The target is cytokinin riboside 5'-monophosphate phosphoribohydrolase: MNTATICNEFTDSNELLSQLPPAVTIFGSARIAPSHPEYLRTERLARLLSDSGFSVFSGGGPGIMEAANKGAFAGKSPTVGMNIILPHEQKNNPYQDITLTFENFPSRKAMLVNHSFAFVVMIGGFGTLDELFETLTLIQTRKIQPCPVVLVGKAFWQGLLDWLREQLLTQNLIHADDFDLIYVLDDEDEIIKTIQQFKP

The starting binder is a 116-residue nanobody: EVQLQASGGGLVQAGGSLRLSCAASRSLSEFPSMGWYRQAPGKQRELVASITREGSKEYPDSVKGRFAISRDNAENTVYLQMNSLKPEDTAVYYCNTAKTKNLQFWGQGTQVTVSS

Folding the sequences together gives this model.
Amino acid sequence: MNTATICNEFTDSNELLSQLPPAVTIFGSARIAPSHPEYLRTERLARLLSDSGFSVFSGGGPGIMEAANKGAFAGKSPTVGMNIILPHEQKNNPYQDITLTFENFPSRKAMLVNHSFAFVVMIGGFGTLDELFETLTLIQTRKIQPCPVVLVGKAFWQGLLDWLREQLLTQNLIHADDFDLIYVLDDEDEIIKTIQQFKP
Amino acid sequence: EVQLQASGGGLVQAGGSLRLSCAASRSLSEFPSMGWYRQAPGKQRELVASITREGSKEYPDSVKGRFAISRDNAENTVYLQMNSLKPEDTAVYYCNTAKTKNLQFWGQGTQVTVSS
Repeated sequence: MNTATICNEFTDSNELLSQLPPAVTIFGSARIAPSHPEYLRTERLARLLSDSGFSVFSGGGPGIMEAANKGAFAGKSPTVGMNIILPHEQKNNPYQDITLTFENFPSRKAMLVNHSFAFVVMIGGFGTLDELFETLTLIQTRKIQPCPVVLVGKAFWQGLLDWLREQLLTQNLIHADDFDLIYVLDDEDEIIKTIQQFKP
Repeated sequence: EVQLQASGGGLVQAGGSLRLSCAASRSLSEFPSMGWYRQAPGKQRELVASITREGSKEYPDSVKGRFAISRDNAENTVYLQMNSLKPEDTAVYYCNTAKTKNLQFWGQGTQVTVSS
């Protein structure tokens, strides 16, 4: 397609997103049913974030992404879905004030990351881990501003953090300072307070 | 900055009519197209009517002849007139604008329930 048209559409998207209230991106599994406790937790947390004046971004799909949009859609601040075009199935959730649609995964991921000042990572699979580690790498290399990364669910995440310390830190493959902005939390009020400390 | 507010849903008997309204916070002339979508439980959201800035209208076969979309530029409002309603029309109805191919704005839904 026309390169100039694609550039204009992304330019318009960047301008829009930069004008929204400070944004928090929520990552998590596409496979979590609406009745699942982690879906319900995400919905509550997103509502609290929205009511506290934060825009909420998600990938726009089902599962945790839907829960994030749903909670924020009911709240006081805007919520955005960063949707991807798939060859045979489009499952955009219906809880988006603003729907952005991308053909390419790298472009979608860039919009999820570049306009957010905080990240909330719920339970998920390899896609969630990919998003987590890309975000951590961008923070480490200063390609984005330092910002908090909150891993929600100590029982789920603690094993990963232990492994990172035992294997990467002890072998000097990362530095102790690389953990400074990683928070592992369960309590929704504590999560909100932690994010608020970084409010621009 | 674009807010869309849908209203006018409710409970109606089969064969009845409803008129949905979608009020925009900005001039309708800013949007190349506006439309109405619906989503029934367990189904994907589907287009039911669209109207371009130039006034061209589109409908899927499932509602053609029964639904009519219109716009009132003075009131910044788009309407969906729904006649000859069927139980199959039961859904949450959403209004929408596509500002570009990649950027859409959505209103919160309004429930339409058609009883037999």

The site centres on a target strand, Ile98 to Phe102, with the helical residues Glu9, Leu16 and Phe73 nearby. The nanobody's CDR3 loop lies along this strand, and binder residues Asn102, Gln104 and Trp106 make backbone hydrogen bonds with target Thr101, Thr99 and Asp97, respectively. The binder's framework also meets target Pro94 and Phe73. Numbering runs sequentially along each chain and follows no antibody scheme.

Every structure and outcome here is computed, so even believable effects on binding remain unmeasured. Each mutant is built on the current lead, the best design so far, and compared with it.

## Tyrosine at 101

What does Lys101Tyr do in CDR3? It comes out behind in the prediction. The binder's lysine only grazes target Met1 and Glu9, yet with tyrosine the complex has no reliable placement. Losing a positive charge near Glu9 may matter, though such faint contacts explain little.

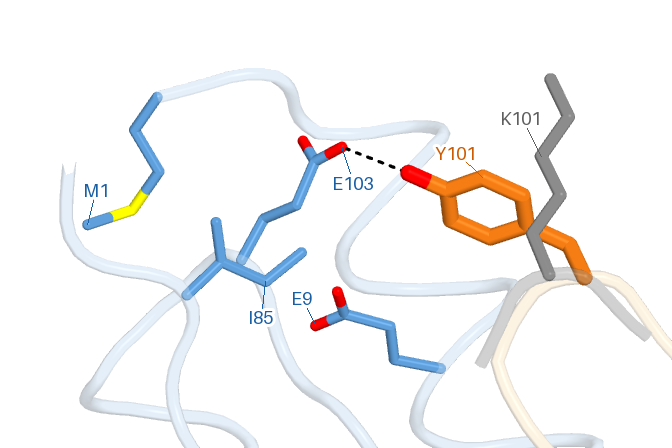
Lys101Tyr near target Met1, Glu9, Ile85 and Glu103, with the old side chain gray, the new one orange and target residues blue. These views use one predicted model apiece and draw its polar contacts as dashes; a bond that most other predictions lack is treated as absent in the text.

## Proline at 103

How does the binder take Leu103Pro? It ranks about level, and the starting design stays. Leucine rests against target Leu16 and Leu100, whereas proline finds no lasting contact. The nanobody also sits differently, so the tie says little about whether proline suits the original arrangement.

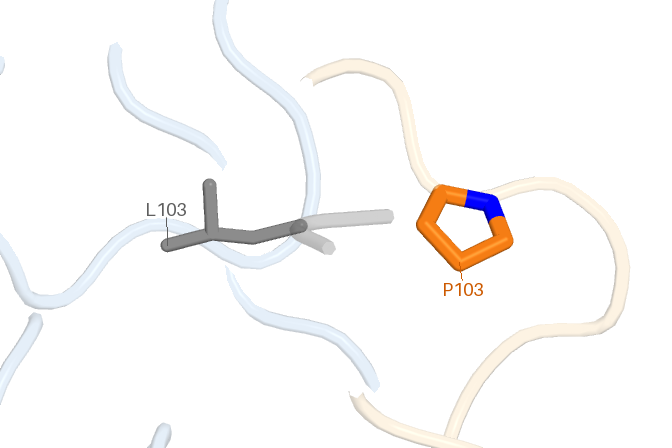
Leu103Pro, with the old binder laid onto the new pose and no target residue close enough to draw.

## Methionine at 102

And Asn102Met? This mutant ranks higher and becomes the current lead. Asparagine hydrogen-bonds to the backbone of target Thr101. Methionine keeps the bond between the two backbones and adds packing against target Glu9 and Phe102. Its long, flexible side chain probably covers nonpolar surface that asparagine cannot reach.

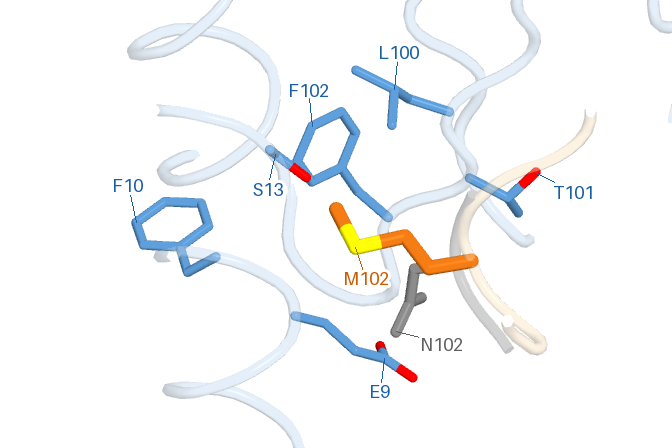
Asn102Met among target Glu9, Ser13, Thr101 and Phe102.

## Leucine at 105

With Met102 in place, what comes of Phe105Leu? The prediction puts it behind. Both binder side chains touch target Ile98, so the partner is unchanged. Leucine is smaller and lacks a flat ring, and it may cover this hydrophobic spot less fully.

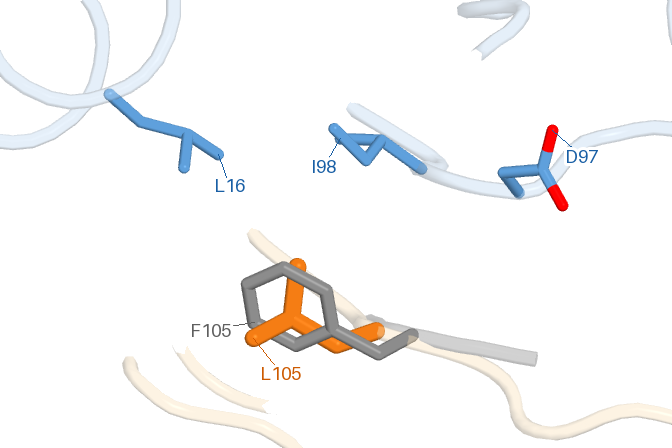
Phe105Leu beside target Leu16, Asp97 and Ile98.

## Leucine at 104

How does Gln104Leu fare? It ranks lower than the current lead. The binder's backbone hydrogen bond to target Thr99 is there with either residue. Leucine gains no packing in exchange for glutamine's polar tip, which suggests that a greasy side chain has little to do here.

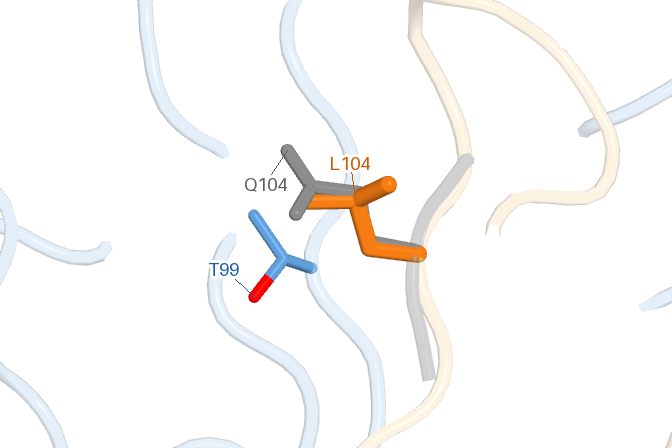
Gln104Leu next to target Thr99.

## Tyrosine at 104

What about a ring in the same place, Gln104Tyr? This too comes out behind in the prediction. The backbone link to target Thr99 survives, and the ring finds no partner. The contacts leave the drop unexplained, although a bulky group left in solvent is a possible cause.

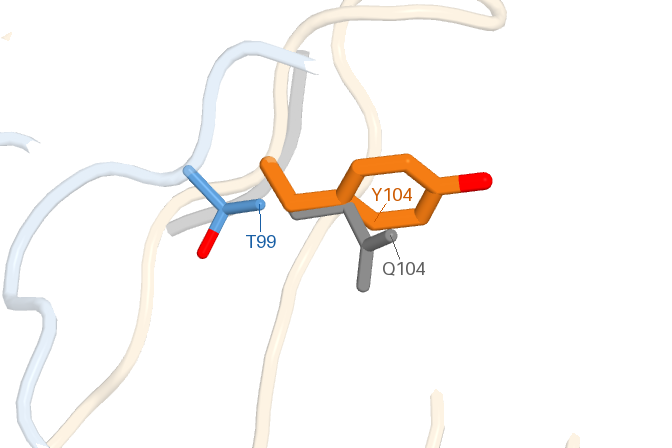
Gln104Tyr next to target Thr99.

## Asparagine at 103

Where does Leu103Asn land? It ranks far lower, and the nanobody no longer docks convincingly. The binder's leucine sits against target Leu16 and Leu100. Asparagine is similar in size but polar, and those hydrocarbon side chains offer no hydrogen bonds to replace the ones it makes with water.

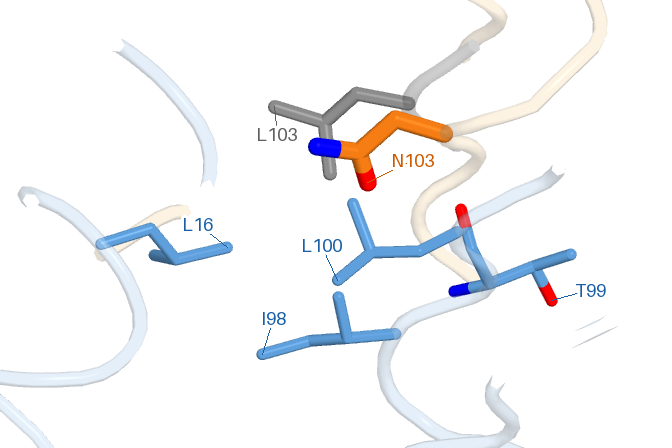
Leu103Asn, laid onto the earlier design's pose, near target Leu16, Ile98, Thr99 and Leu100.

## Tyrosine at 103

What happens with Leu103Tyr? It falls far behind in the prediction. Leucine's fit against target Leu16 and Leu100 gives way to a complex with no dependable arrangement. Tyrosine has plenty of nonpolar surface, so the likely trouble is a long, rigid ring in a space suited to something compact.

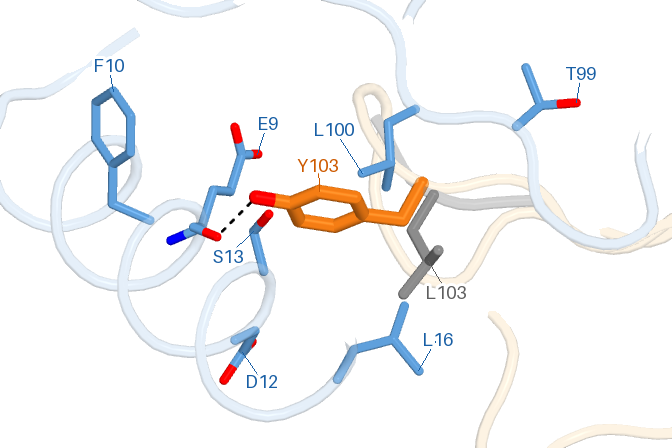
Leu103Tyr among target Glu9, Asp12, Ser13, Leu16 and Leu100.

## Proline at 103, beside Met102

How does Leu103Pro do on the current lead? This time it ranks far lower. The contacts with target Leu16 and Leu100 go, and no trustworthy pose emerges. Proline restricts the backbone and lacks an amide hydrogen, both awkward in a strand-like segment. Its earlier tie came with a different pose and against a lower-ranked design, so one result need not carry over to the other.

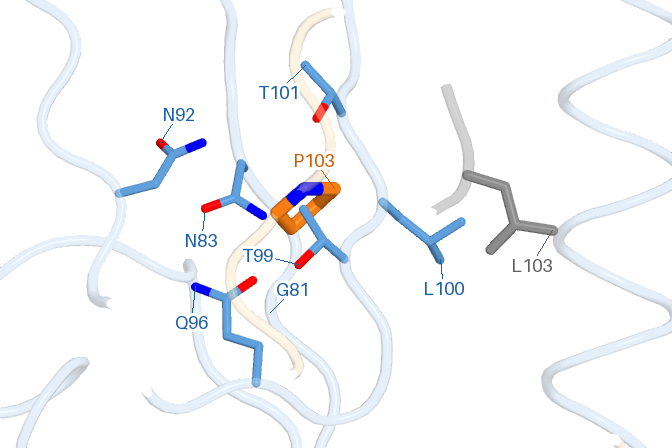
Leu103Pro, laid onto the earlier design's pose, near target Gln96, Thr99, Leu100 and Thr101.

## Serine at 102

What is the effect of Met102Ser? The mutant comes out far behind in the prediction, with its placement uncertain. Methionine leans on target Glu9 and Phe102 while its backbone pairs with Thr101. Serine is probably too short to supply either that packing or the extra hydrogen bonding the original asparagine offers.

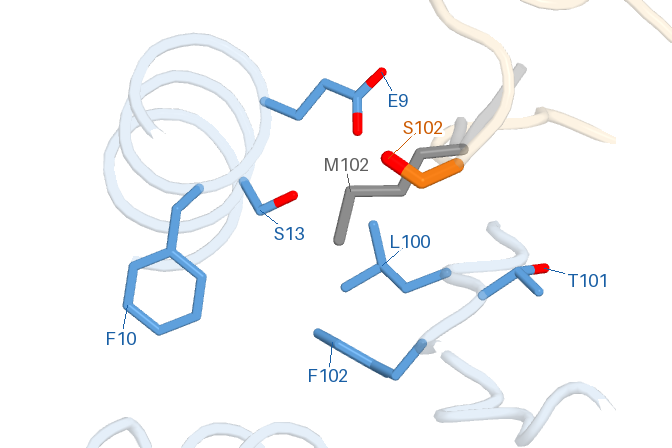
Met102Ser among target Glu9, Ser13, Thr101 and Phe102.

## Histidine at 105

How does Phe105His compare? It ranks lower. Histidine still meets target Ile98, but the neighbours shift: binder Met102 picks up target Asp12, while binder Leu103 loses target Leu16. A smaller, more polar ring seems a poor substitute for phenylalanine on this hydrophobic surface.

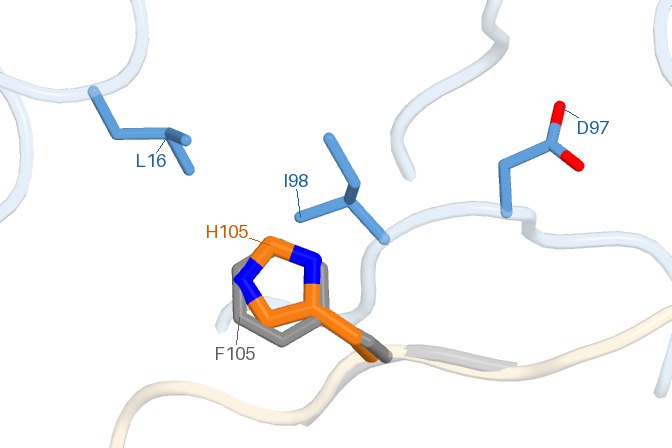
Phe105His beside target Leu16, Asp97 and Ile98.

## Isoleucine at 103

What does the isomer swap Leu103Ile bring? It comes out ahead in the prediction and joins Met102 in the current lead. Isoleucine keeps the contact with target Leu100 and drops the one with Leu16, so extra contacts do not explain the gain. Side chains that branch next to the backbone favor extended strands, which may help this stretch of CDR3 hold its shape.

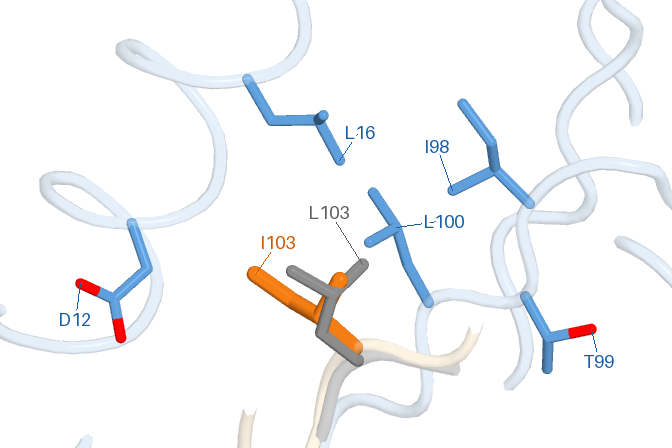
Leu103Ile near target Asp12, Leu16, Ile98, Thr99 and Leu100.

## Threonine at 103

Where does Ile103Thr rank? Lower than the current lead. Threonine also branches next to the backbone and still touches target Leu100, but it is smaller and carries a hydroxyl. Branching alone is apparently not enough, and nonpolar bulk seems to count as well.

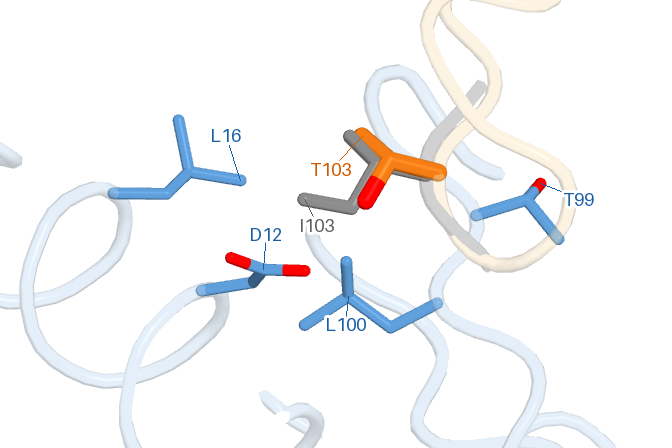
Ile103Thr near target Asp12, Leu16, Thr99 and Leu100.

## Leucine at 105, with Ile103

Does the Ile103 background change the answer for Phe105Leu? No, the mutation again comes out behind in the prediction. In this lead the binder's phenylalanine spans target Leu16 and Ile98, while leucine reaches only Ile98. That supports the idea that the ring's breadth is useful.

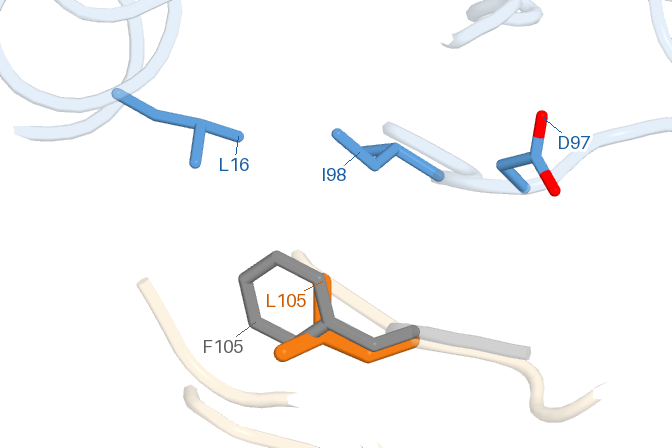
Phe105Leu in the Ile103 background, beside target Leu16, Asp97 and Ile98.

## Glutamate at 104

What follows from Gln104Glu? The ranking is essentially unchanged, and the current lead keeps glutamine. The backbone hydrogen bond to target Thr99 persists, and the new charge finds no partner. Glutamate closely matches glutamine in shape and is also at home in water, which may be why it is tolerated where leucine and tyrosine rank lower.

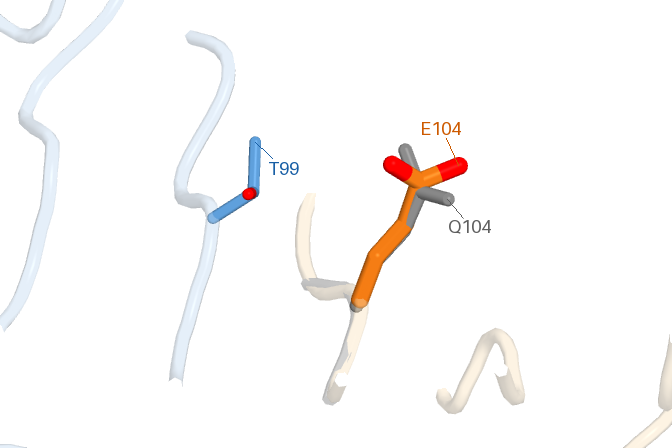
Gln104Glu next to target Thr99.

## Isoleucine at 32

Over in CDR1, what does Pro32Ile do? It ranks higher and is carried forward with Met102 and Ile103. Neither proline nor isoleucine makes a consistent contact with the target, so the interface offers no explanation. An indirect effect on the nanobody's own loops is possible.

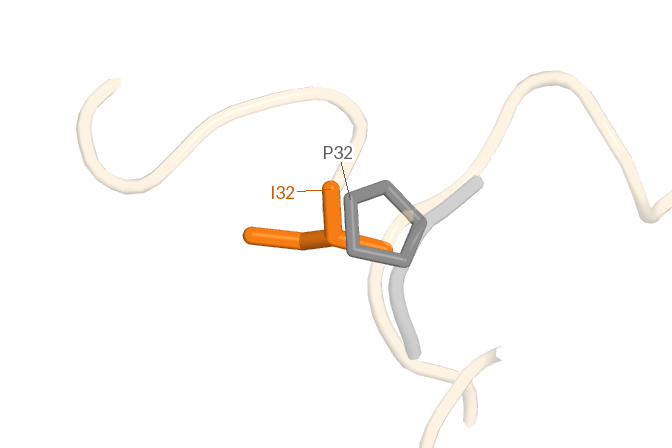
Pro32Ile, with no target residue close enough to draw.

## Serine at 105

How does Phe105Ser turn out? The prediction places it behind the current lead. The binder's ring lies across target Leu16 and Ile98, whereas serine merely brushes Asp97 and Ile98. Much of the hydrophobic cover is gone, the likely reason for the drop.

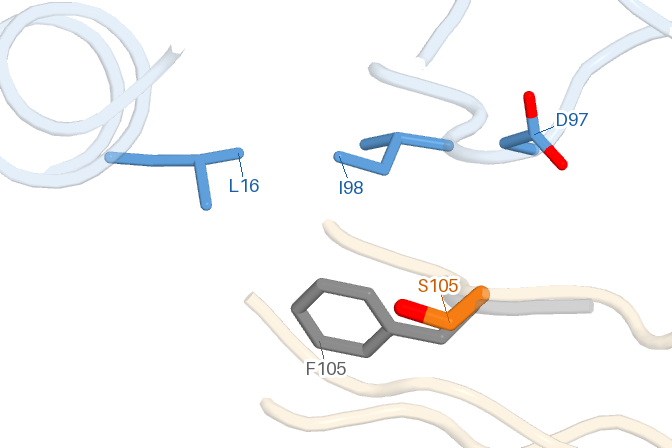
Phe105Ser beside target Leu16, Asp97 and Ile98.

## The design and its target

The best design overall carries Pro32Ile, Asn102Met and Leu103Ile. It ranks far higher than the start, and its interface is predicted with confidence.

Its sequence is: EVQLQASGGGLVQAGGSLRLSCAASRSLSEFISMGWYRQAPGKQRELVASITREGSKEYPDSVKGRFAISRDNAENTVYLQMNSLKPEDTAVYYCNTAKTKMIQFWGQGTQVTVSS

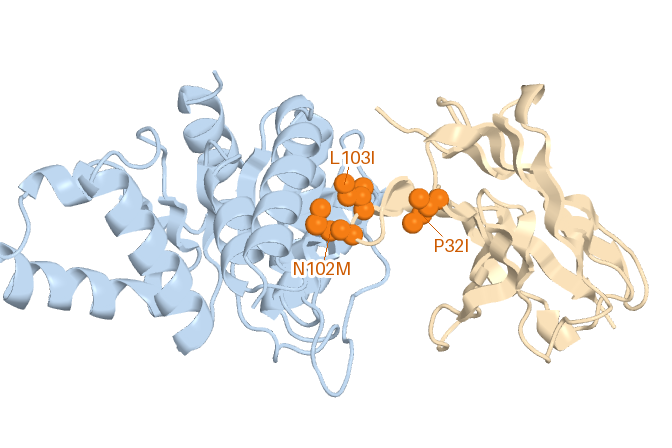
The whole final complex, with the target pale blue, the binder pale orange and the side chains that differ from the start as orange spheres.

The predictions favor a binder that pairs its backbone with the target's exposed strand, using Met102, Gln104 and Trp106 to meet target Thr101, Thr99 and Asp97. Framework residues flank that pairing: Arg45 holds target Pro94, and Gln108 meets target Phe73 and Asp97. These framework positions are never varied, so their preferences are unknown.

Side-chain packing comes largely from three CDR3 positions. Binder position 102 does best with a long, flexible, nonpolar residue, and in the final complex its methionine reaches target Glu9, Asp12, Thr101 and Phe102. Position 103 favors a compact, branched hydrophobe, with isoleucine now touching target Asp12, Leu16 and Leu100. Position 105 favors phenylalanine's broad ring over target Leu16 and Ile98. Among the others, 104 suits polar glutamine or glutamate, 101 is better left as lysine than changed to tyrosine, and 32 prefers isoleucine to proline for reasons that remain unclear.

What the predictions disfavor is serine at 102, polar residues, tyrosine or (in this pose) proline at 103, leucine or tyrosine at 104, and anything tried at 105 that is smaller or more polar than phenylalanine.